User: How does this starting nanobody sit on its target, Group-specific protein?

Target sequence: MIIVDGSWTFDTDLMIQYAEKDERTSYERDMLNQFRKYSYWRYCQIRDCVNPRKCKRLKLNDVRERLEEEEENLIFTTDILKISNEEVFFILDFIETYFELVS

Starting nanobody: QVQLQESGGGLVQAGGSLRLSCAASEHISRRYAMGWFRQAPGKEREFVAAIRWSGGRTYYADSVKGRFTISRDNAKRTQYLQMSSLKPEDTAVYYCAAVFGLSKDGRDAKVLYWGQGTQVTVSS

Structure prediction before any mutation:
Amino acid sequence: MIIVDGSWTFDTDLMIQYAEKDERTSYERDMLNQFRKYSYWRYCQIRDCVNPRKCKRLKLNDVRERLEEEEENLIFTTDILKISNEEVFFILDFIETYFELVS
Amino acid sequence: QVQLQESGGGLVQAGGSLRLSCAASEHISRRYAMGWFRQAPGKEREFVAAIRWSGGRTYYADSVKGRFTISRDNAKRTQYLQMSSLKPEDTAVYYCAAVFGLSKDGRDAKVLYWGQGTQVTVSS
């Protein structure tokens, strides 16, 4: 999947590869760092779309559950944010797997 | 190096049961959702079932709900697909997979690793 954010272009296959490497080039590290910033920003937007009551303790697994169990939440989220279902679930898994801030 | 290894395929009569197994490396078994896809002759590969490492959440295609059960044994790094009430339409090559971006329907999931496949044949 290809994600475009302003002048940045992310190949999600490459982002997984870079995240899995023990040693990265300067370019790979910079791309991964930019994608980590992008994915956290998107995660916060996704979380806000399913958190109308502003629950402070809504964790990633709660966000995933609300998106999976109520189709209305996924439709609303993708419509508001103008991103695909694929991107939503990729972001959740990327944050859970490679980003330490979401527990 | 082998990342995913399936076993348990075979020939079974309609209405019968079969259990598939998939052993995964530690890297895969602790990080990604694990699942099964199948491909019948002349058809596209389709999602069957998946289970998350964390929390054990399970996902099923509508065509197998109530008949198939996915489970895992974390100590053995193995997932199981228990297939019951088998129909001729379940005949396919079944692939173990490690997946990323898994949604409720499995349609949006990216497959990171595939197994070699195991044949399941359901005779009438």
């Amino acid at each position: 999947m290809i994600i475009v954010d302003g002048s940045w272009t992310f190949d999600t296959d490459l982002m997984i590869q870079y995240a899995e490497k023990d040693e990265r080039t300067s370019y790979e590290r910079d791309m991964l760092n930019q994608f980590r910033k992008y994915s956290y920003w998107r995660y916060c937007q996704i979380r806000d779309c399913v958190n109308p009551r502003k629950c402070k303790r809504l964790k990633l697994n709660d966000v995933r559950e609300r998106l999976e169990e109520e189709e209305e939440n996924l439709i609303f989220t993708t419509d508001i944010l103008k991103i695909s279902n694929e991107e939503v679930f990729f972001i959740l898994d990327f944050i859970e797997t490679y980003f330490e801030l979401v527990s | 190096q082998v990342q995913l290894q399936e076993s348990g395929g075979g020939l079974v009569q309609a209405g019968g049961s079969l259990r598939l197994s998939c052993a995964a490396s530690e890297h895969i078994s602790r990080r990604y959702a694990m699942g099964w896809f199948r491909q019948a002759p002349g058809k596209e590969r389709e999602f069957v079932a998946a289970i998350r490492w964390s929390g054990g959440r399970t996902y099923y295609a509508d065509s197998v709900k109530g008949r198939f059960t996915i489970s895992r044994d974390n100590a053995k790094r193995t997932q199981y697909l228990q297939m019951s009430s088998l129909k001729p339409e379940d005949t396919a090559v079944y692939y173990c997979a490690a997946v990323f971006g898994l949604s409720k329907d499995g349609r949006d999931a990216k497959v990171l690793y595939w197994g070699q496949g195991t044949q399941v044949t359901v005779s009438s």

Expert: It lies against a largely acidic, helical surface. Numbering runs sequentially along each chain, without an antibody scheme. In CDR3, Phe100 nestles among the target's Ile16, Phe90, Asp93, Phe94, Thr97 and Tyr98. CDR1 reaches target Glu20, while CDR2 meets target Arg64, Glu68 and Asp93. All structures and outcomes here come from computed predictions of the interface, not from measurements.

User: What does G101I do in CDR3?

Expert: The swap is predicted to be beneficial, and this candidate becomes the parent sequence. Ile101 keeps glycine's backbone hydrogen bond to target Asp93. Elsewhere, CDR2 gains contacts with target Asn61 and Glu68, while binder Arg31, Leu102 and Ser103 each lose one. The branched side chain may restrict the loop and shift how it settles.

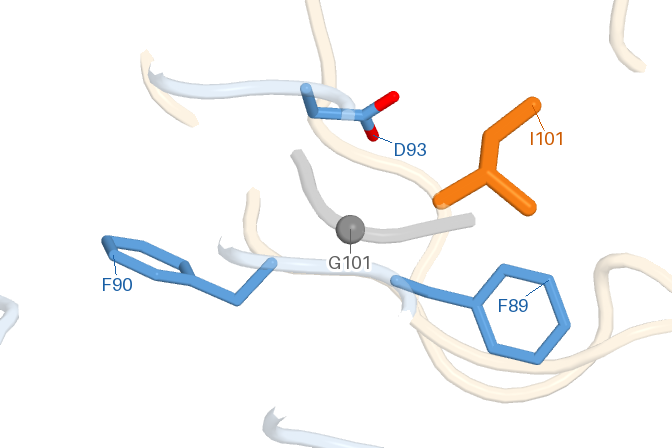
G101I, with the old residue in gray, the new in orange, and target Phe89, Phe90 and Asp93 in blue. In every panel, a dashed line is a polar contact in that particular model; the description keeps to bonds found in a majority of the models.

User: And R52Q in CDR2?

Expert: It is computed to be strongly favorable and is carried forward. Binder Arg52 forms salt bridges with target Glu68 and Asp93 but presses against the positive Arg64. Glutamine keeps that packing without the charge, and binder Arg30 gains contacts with target Ala19 and Glu20. Relieving the repulsion plausibly outweighs the lost bridges.

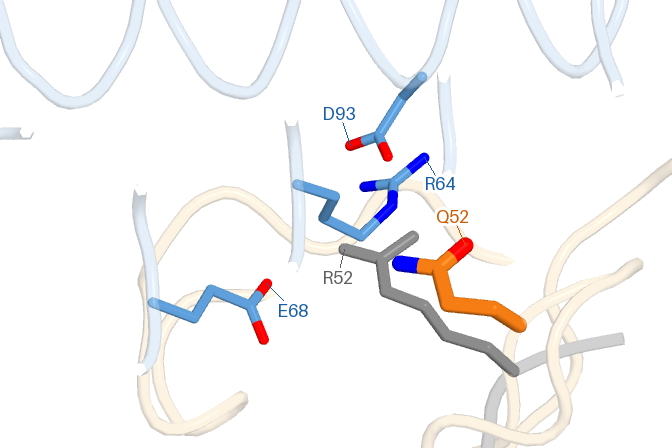
R52Q beside target Arg64, Glu68 and Asp93.

User: What about R57S in the same loop?

Expert: This is expected to hurt badly, so the parent sequence stays. Binder Arg57 lies along target Arg64 and Glu68 and forms salt bridges with Glu68 and Glu69. With serine, the nanobody cannot be placed reliably, perhaps because both reach and charge are gone.

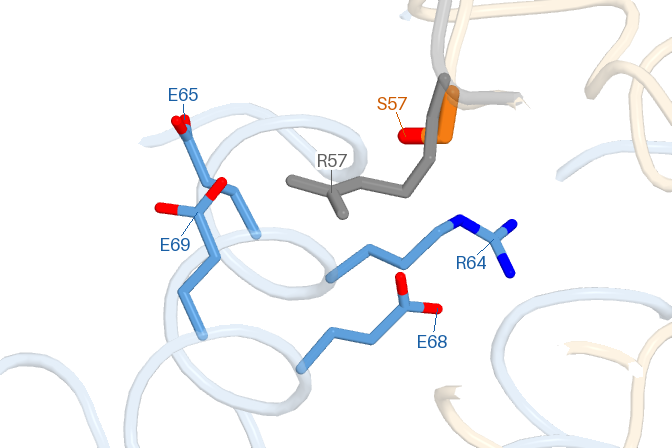
R57S laid onto the parent's pose, near target Arg64, Glu68 and Glu69.

User: How does R30L fare in CDR1?

Expert: It is predicted to be strongly deleterious and is dropped. Binder Arg30 hydrogen-bonds to the target backbone at Ala19 and Glu20 and pairs with Glu20's charge, despite target Arg24 nearby. Leucine's side chain can do neither, which may explain why no dependable binding arrangement emerges.

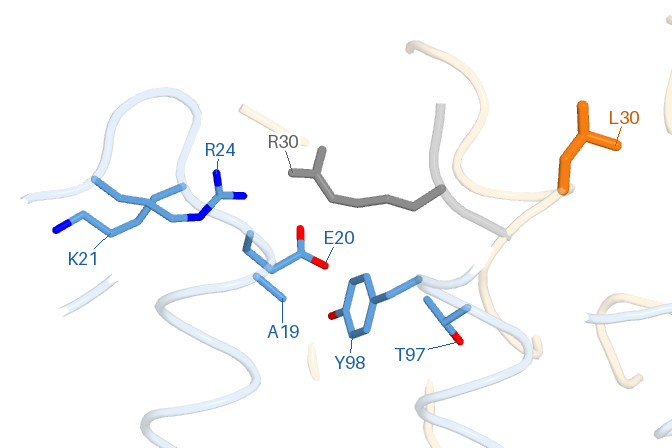
R30L overlaid on the parent's pose, with target Ala19, Glu20 and Arg24.

User: What happens with R31I+F100N?

Expert: The pair is computed to be highly unfavorable, and neither swap is kept. In the parent sequence, Arg31 bonds through its backbone to target Thr97, and Phe100 fills the hydrophobic patch. The candidate's placement is uncertain. Putting polar asparagine in that patch is a likely cause, though the two effects cannot be separated.

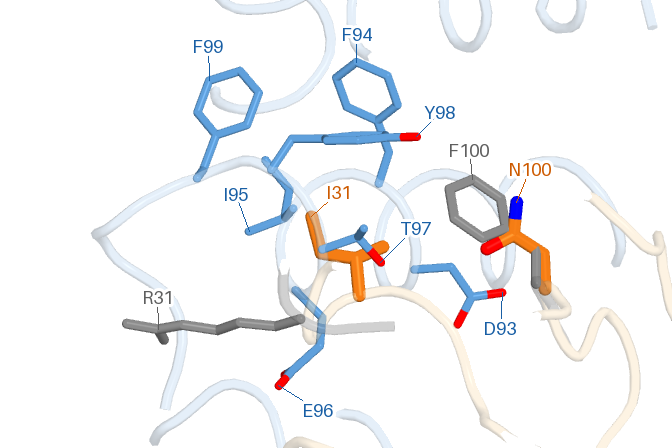
R31I+F100N laid onto the parent's pose, near target Phe94, Thr97 and Tyr98.

User: And Y59F in CDR2?

Expert: It is expected to hurt greatly, so tyrosine stays. Binder Tyr59 rests against target Glu68 and hydrogen-bonds to it. Phenylalanine lacks only the hydroxyl, yet the model finds no convincing fit, suggesting that this bond matters.

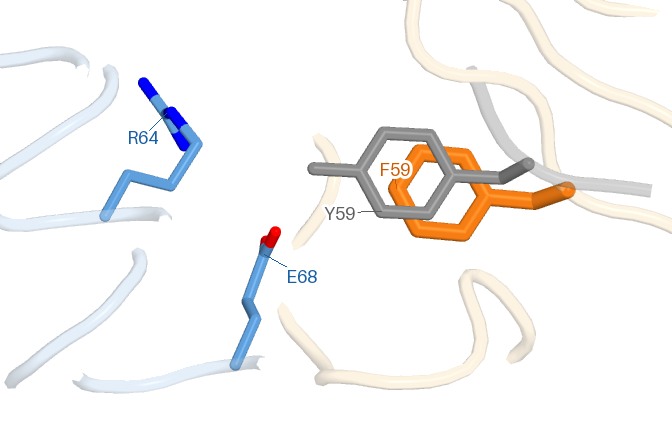
Y59F beside target Arg64 and Glu68.

User: What does Y32L+A33P do in CDR1?

Expert: This candidate is predicted to be beneficial and becomes the parent sequence. Leu32 keeps tyrosine's packing against target Thr97 but gives up Glu20. Pro33 grazes target Asp93 and Thr97, where alanine has no steady contact. Binder Ser29 now hydrogen-bonds to target Glu20 as binder Arg30 loses contacts there, and Arg31 settles against target Thr97. Proline may reshape the loop, but neither swap can be credited alone.

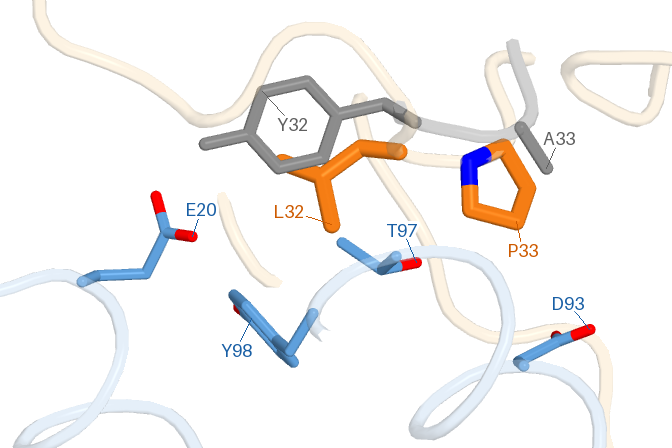
Y32L+A33P with target Glu20, Asp93, Thr97 and Tyr98.

User: How about S103G in CDR3?

Expert: The swap is computed to be unfavorable and is left out. Binder Ser103 only brushes target Phe89, and glycine brushes Phe89 and Glu68. These contacts do not explain the result, though added loop flexibility might.

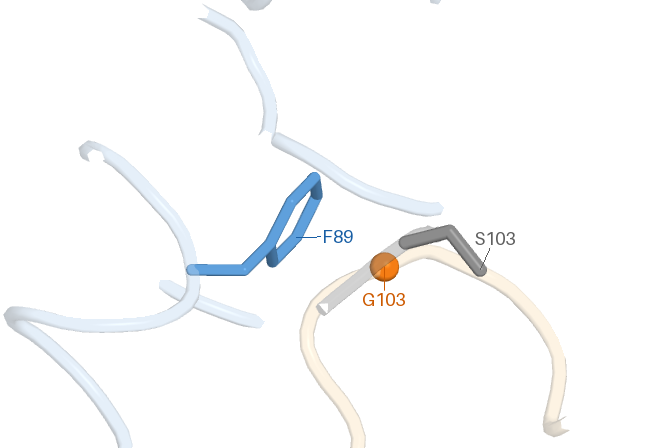
S103G near target Phe89.

User: What comes of S54K+R57Y in CDR2?

Expert: Together they are expected to hurt, so the parent sequence stands. Lys54 trades serine's hydrogen bonds to target Asn61 and Glu96 for glancing contact. Tyr57 still lies against target Arg64 and Glu68 but lacks arginine's salt bridges. New contacts from binder Lys104 to target Glu68, Glu71 and Leu74 apparently do not compensate.

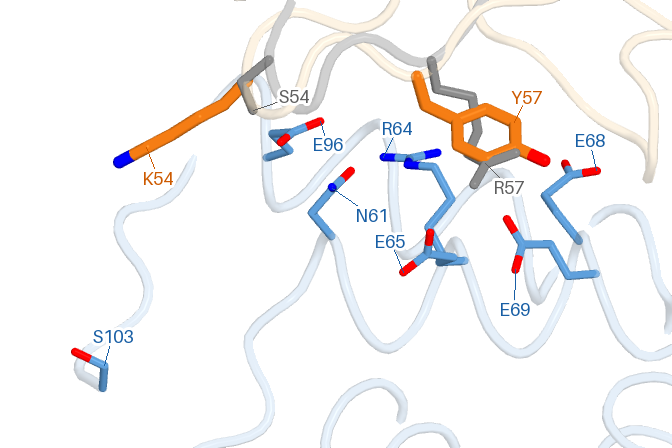
S54K+R57Y among target Asn61, Arg64, Glu68, Glu69 and Glu96.

User: And F100S?

Expert: It is predicted to be severely deleterious and is discarded. Serine removes the binder ring that sits among target Ile16, Phe90 and Phe94, and no reliable complex emerges. As a single swap, it supports reading Phe100 as a hydrophobic anchor.

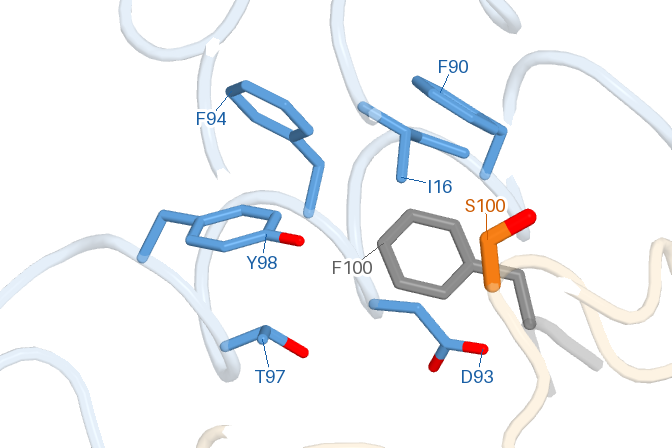
F100S overlaid on the parent's pose, with target Ile16, Phe90 and Phe94.

User: What about S29F in CDR1?

Expert: This is computed to be very unfavorable, so serine remains. Binder Ser29 holds target Glu20 through both backbone and side chain, whereas phenylalanine finds no lasting contact. Binder Arg31 also loses its bond to target Phe99's backbone, and binder Arg57 leaves target Arg64. A small hydrogen-bond donor seems better suited to Glu20.

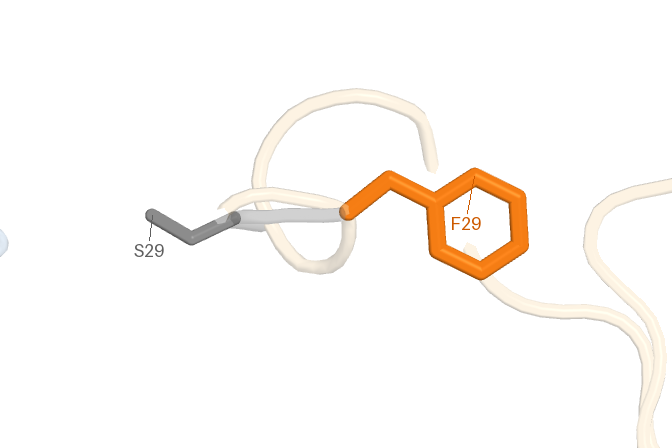
S29F with the old binder laid onto the new pose, and no target residue close enough to draw.

User: How does Y59K do?

Expert: It is expected to hurt and is not adopted. Lys59 forms a salt bridge with target Glu68 in place of tyrosine's hydrogen bond and packing. Other contacts shift: binder Trp53 comes off target Glu96, and binder Asp108 approaches the like-charged target Glu86. Charge pairing appears an incomplete substitute for a ring bearing a hydroxyl.

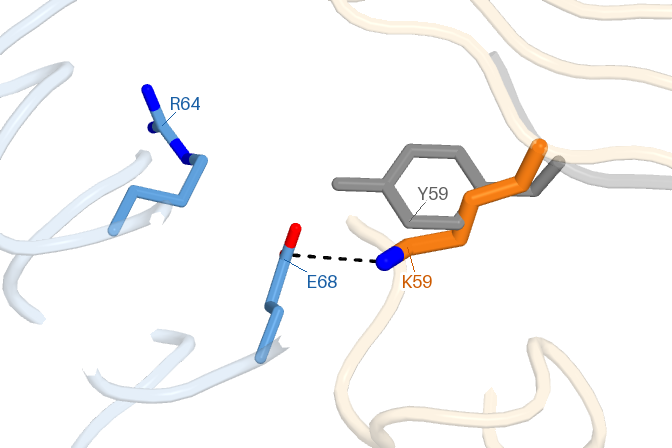
Y59K beside target Arg64 and Glu68.

User: What does I28K+S54R do?

Expert: The candidate is predicted to be strongly deleterious and is set aside. Binder Ile28 only skims target Glu20, while lysine bonds to the backbone of target Lys21 but nears the positive Arg24. Arg54 loses serine's bonds to target Asn61 and Glu96, and binder Ser29 loses its backbone bond to target Glu20. Either swap could be responsible.

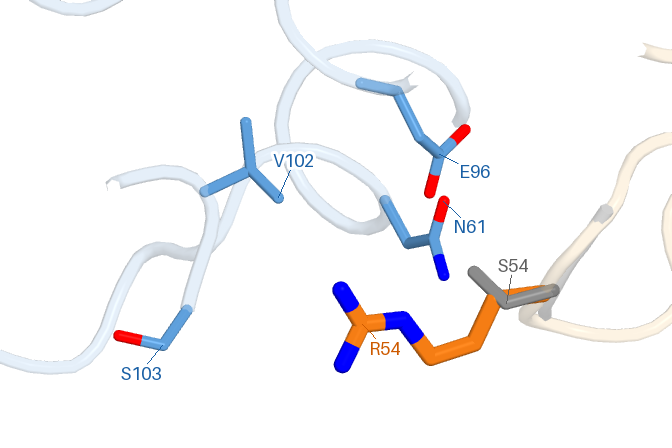
S54R near target Asn61, Glu96 and Val102.

User: And P33D+Y59D?

Expert: These are computed to be highly unfavorable, leaving the parent sequence unchanged. Binder Pro33 sits by target Asp93, and binder Tyr59 bonds to target Glu68. The candidate has no trustworthy placement, possibly because each aspartate would face another acid.

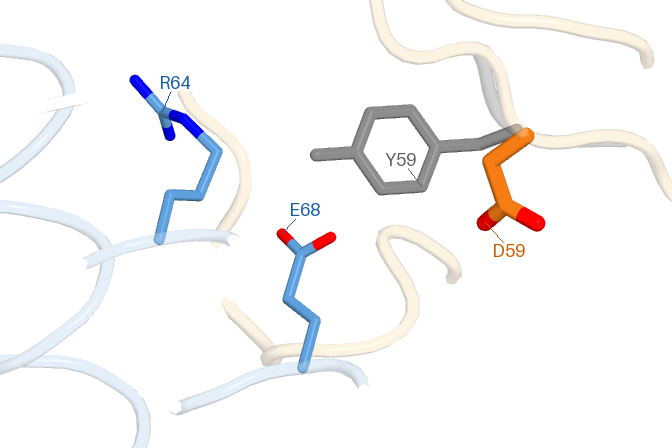
Y59D laid onto the parent's pose, with target Arg64 and Glu68.

User: What happens with L32Y+Q52R?

Expert: Restoring these starting residues is expected to hurt considerably, so neither returns. Tyr32 regains its bond to target Glu20, but binder Ser29 loses its own. Arg52 turns the hydrogen bond that glutamine now makes with target Asp93 into a salt bridge, yet again crowds target Arg64. This fits the repulsion explanation without isolating it.

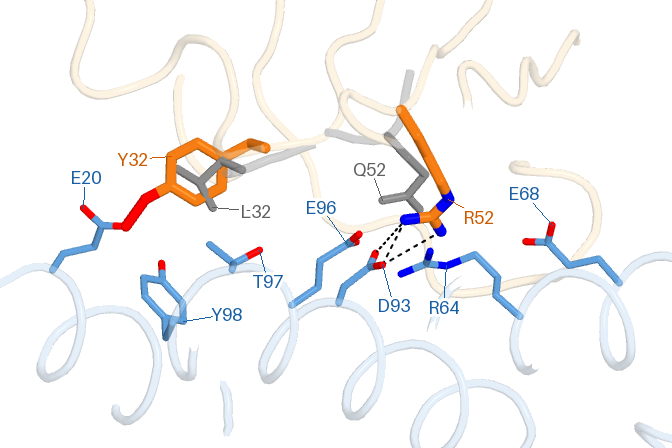
L32Y+Q52R with target Glu20, Arg64, Asp93 and Thr97.

User: How about F100L+K104R in CDR3?

Expert: The pair is predicted to be strongly deleterious and is not kept. Binder Phe100 occupies the hydrophobic patch, while Lys104 lies against target Glu68 and Phe89 and pairs with Glu71. Although the swaps preserve hydrophobicity and charge, the binding geometry becomes uncertain. Shape may matter at either position.

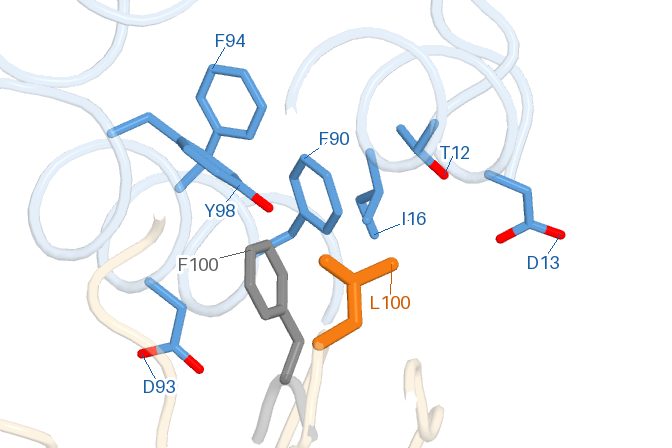
F100L overlaid on the parent's pose, near target Ile16, Phe90 and Phe94.

User: Which design comes out best?

Expert: The one carrying G101I+R52Q+Y32L+A33P, which is computed to be far more favorable than the start and has a confidently predicted interface.

Its sequence: QVQLQESGGGLVQAGGSLRLSCAASEHISRRLPMGWFRQAPGKEREFVAAIQWSGGRTYYADSVKGRFTISRDNAKRTQYLQMSSLKPEDTAVYYCAAVFILSKDGRDAKVLYWGQGTQVTVSS

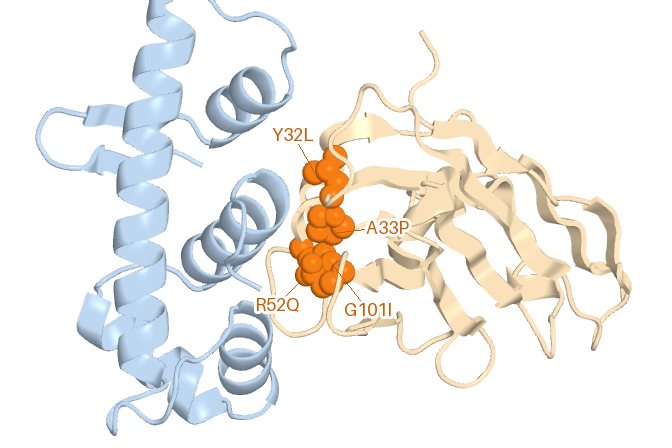
The whole final complex, with the target pale blue, the binder pale orange and the side chains changed from the start as orange spheres.

User: What does this target want from a binder?

Expert: The predictions favor an aromatic anchor, binder Phe100, against target Ile16, Phe90 and Phe94, with isoleucine preferred over glycine at 101. Around it they favor well-matched polar partners: Arg57 for target Glu68 and Glu69, Tyr59 with its hydroxyl for Glu68, Ser29 for target Glu20, and probably Ser54 for target Asn61 and Glu96. Binder position 52 does better with neutral glutamine beside target Arg64, and Leu32 and Pro33 are favored as a pair.

They disfavor shrinking the anchor, stripping hydrogen-bonding groups from the acids' partners and putting glycine at binder position 103. Facing acid with acid also looks costly. Acidic as this surface is, positive charge is not expected to help everywhere, particularly where it crowds a target arginine or displaces an existing hydrogen bond.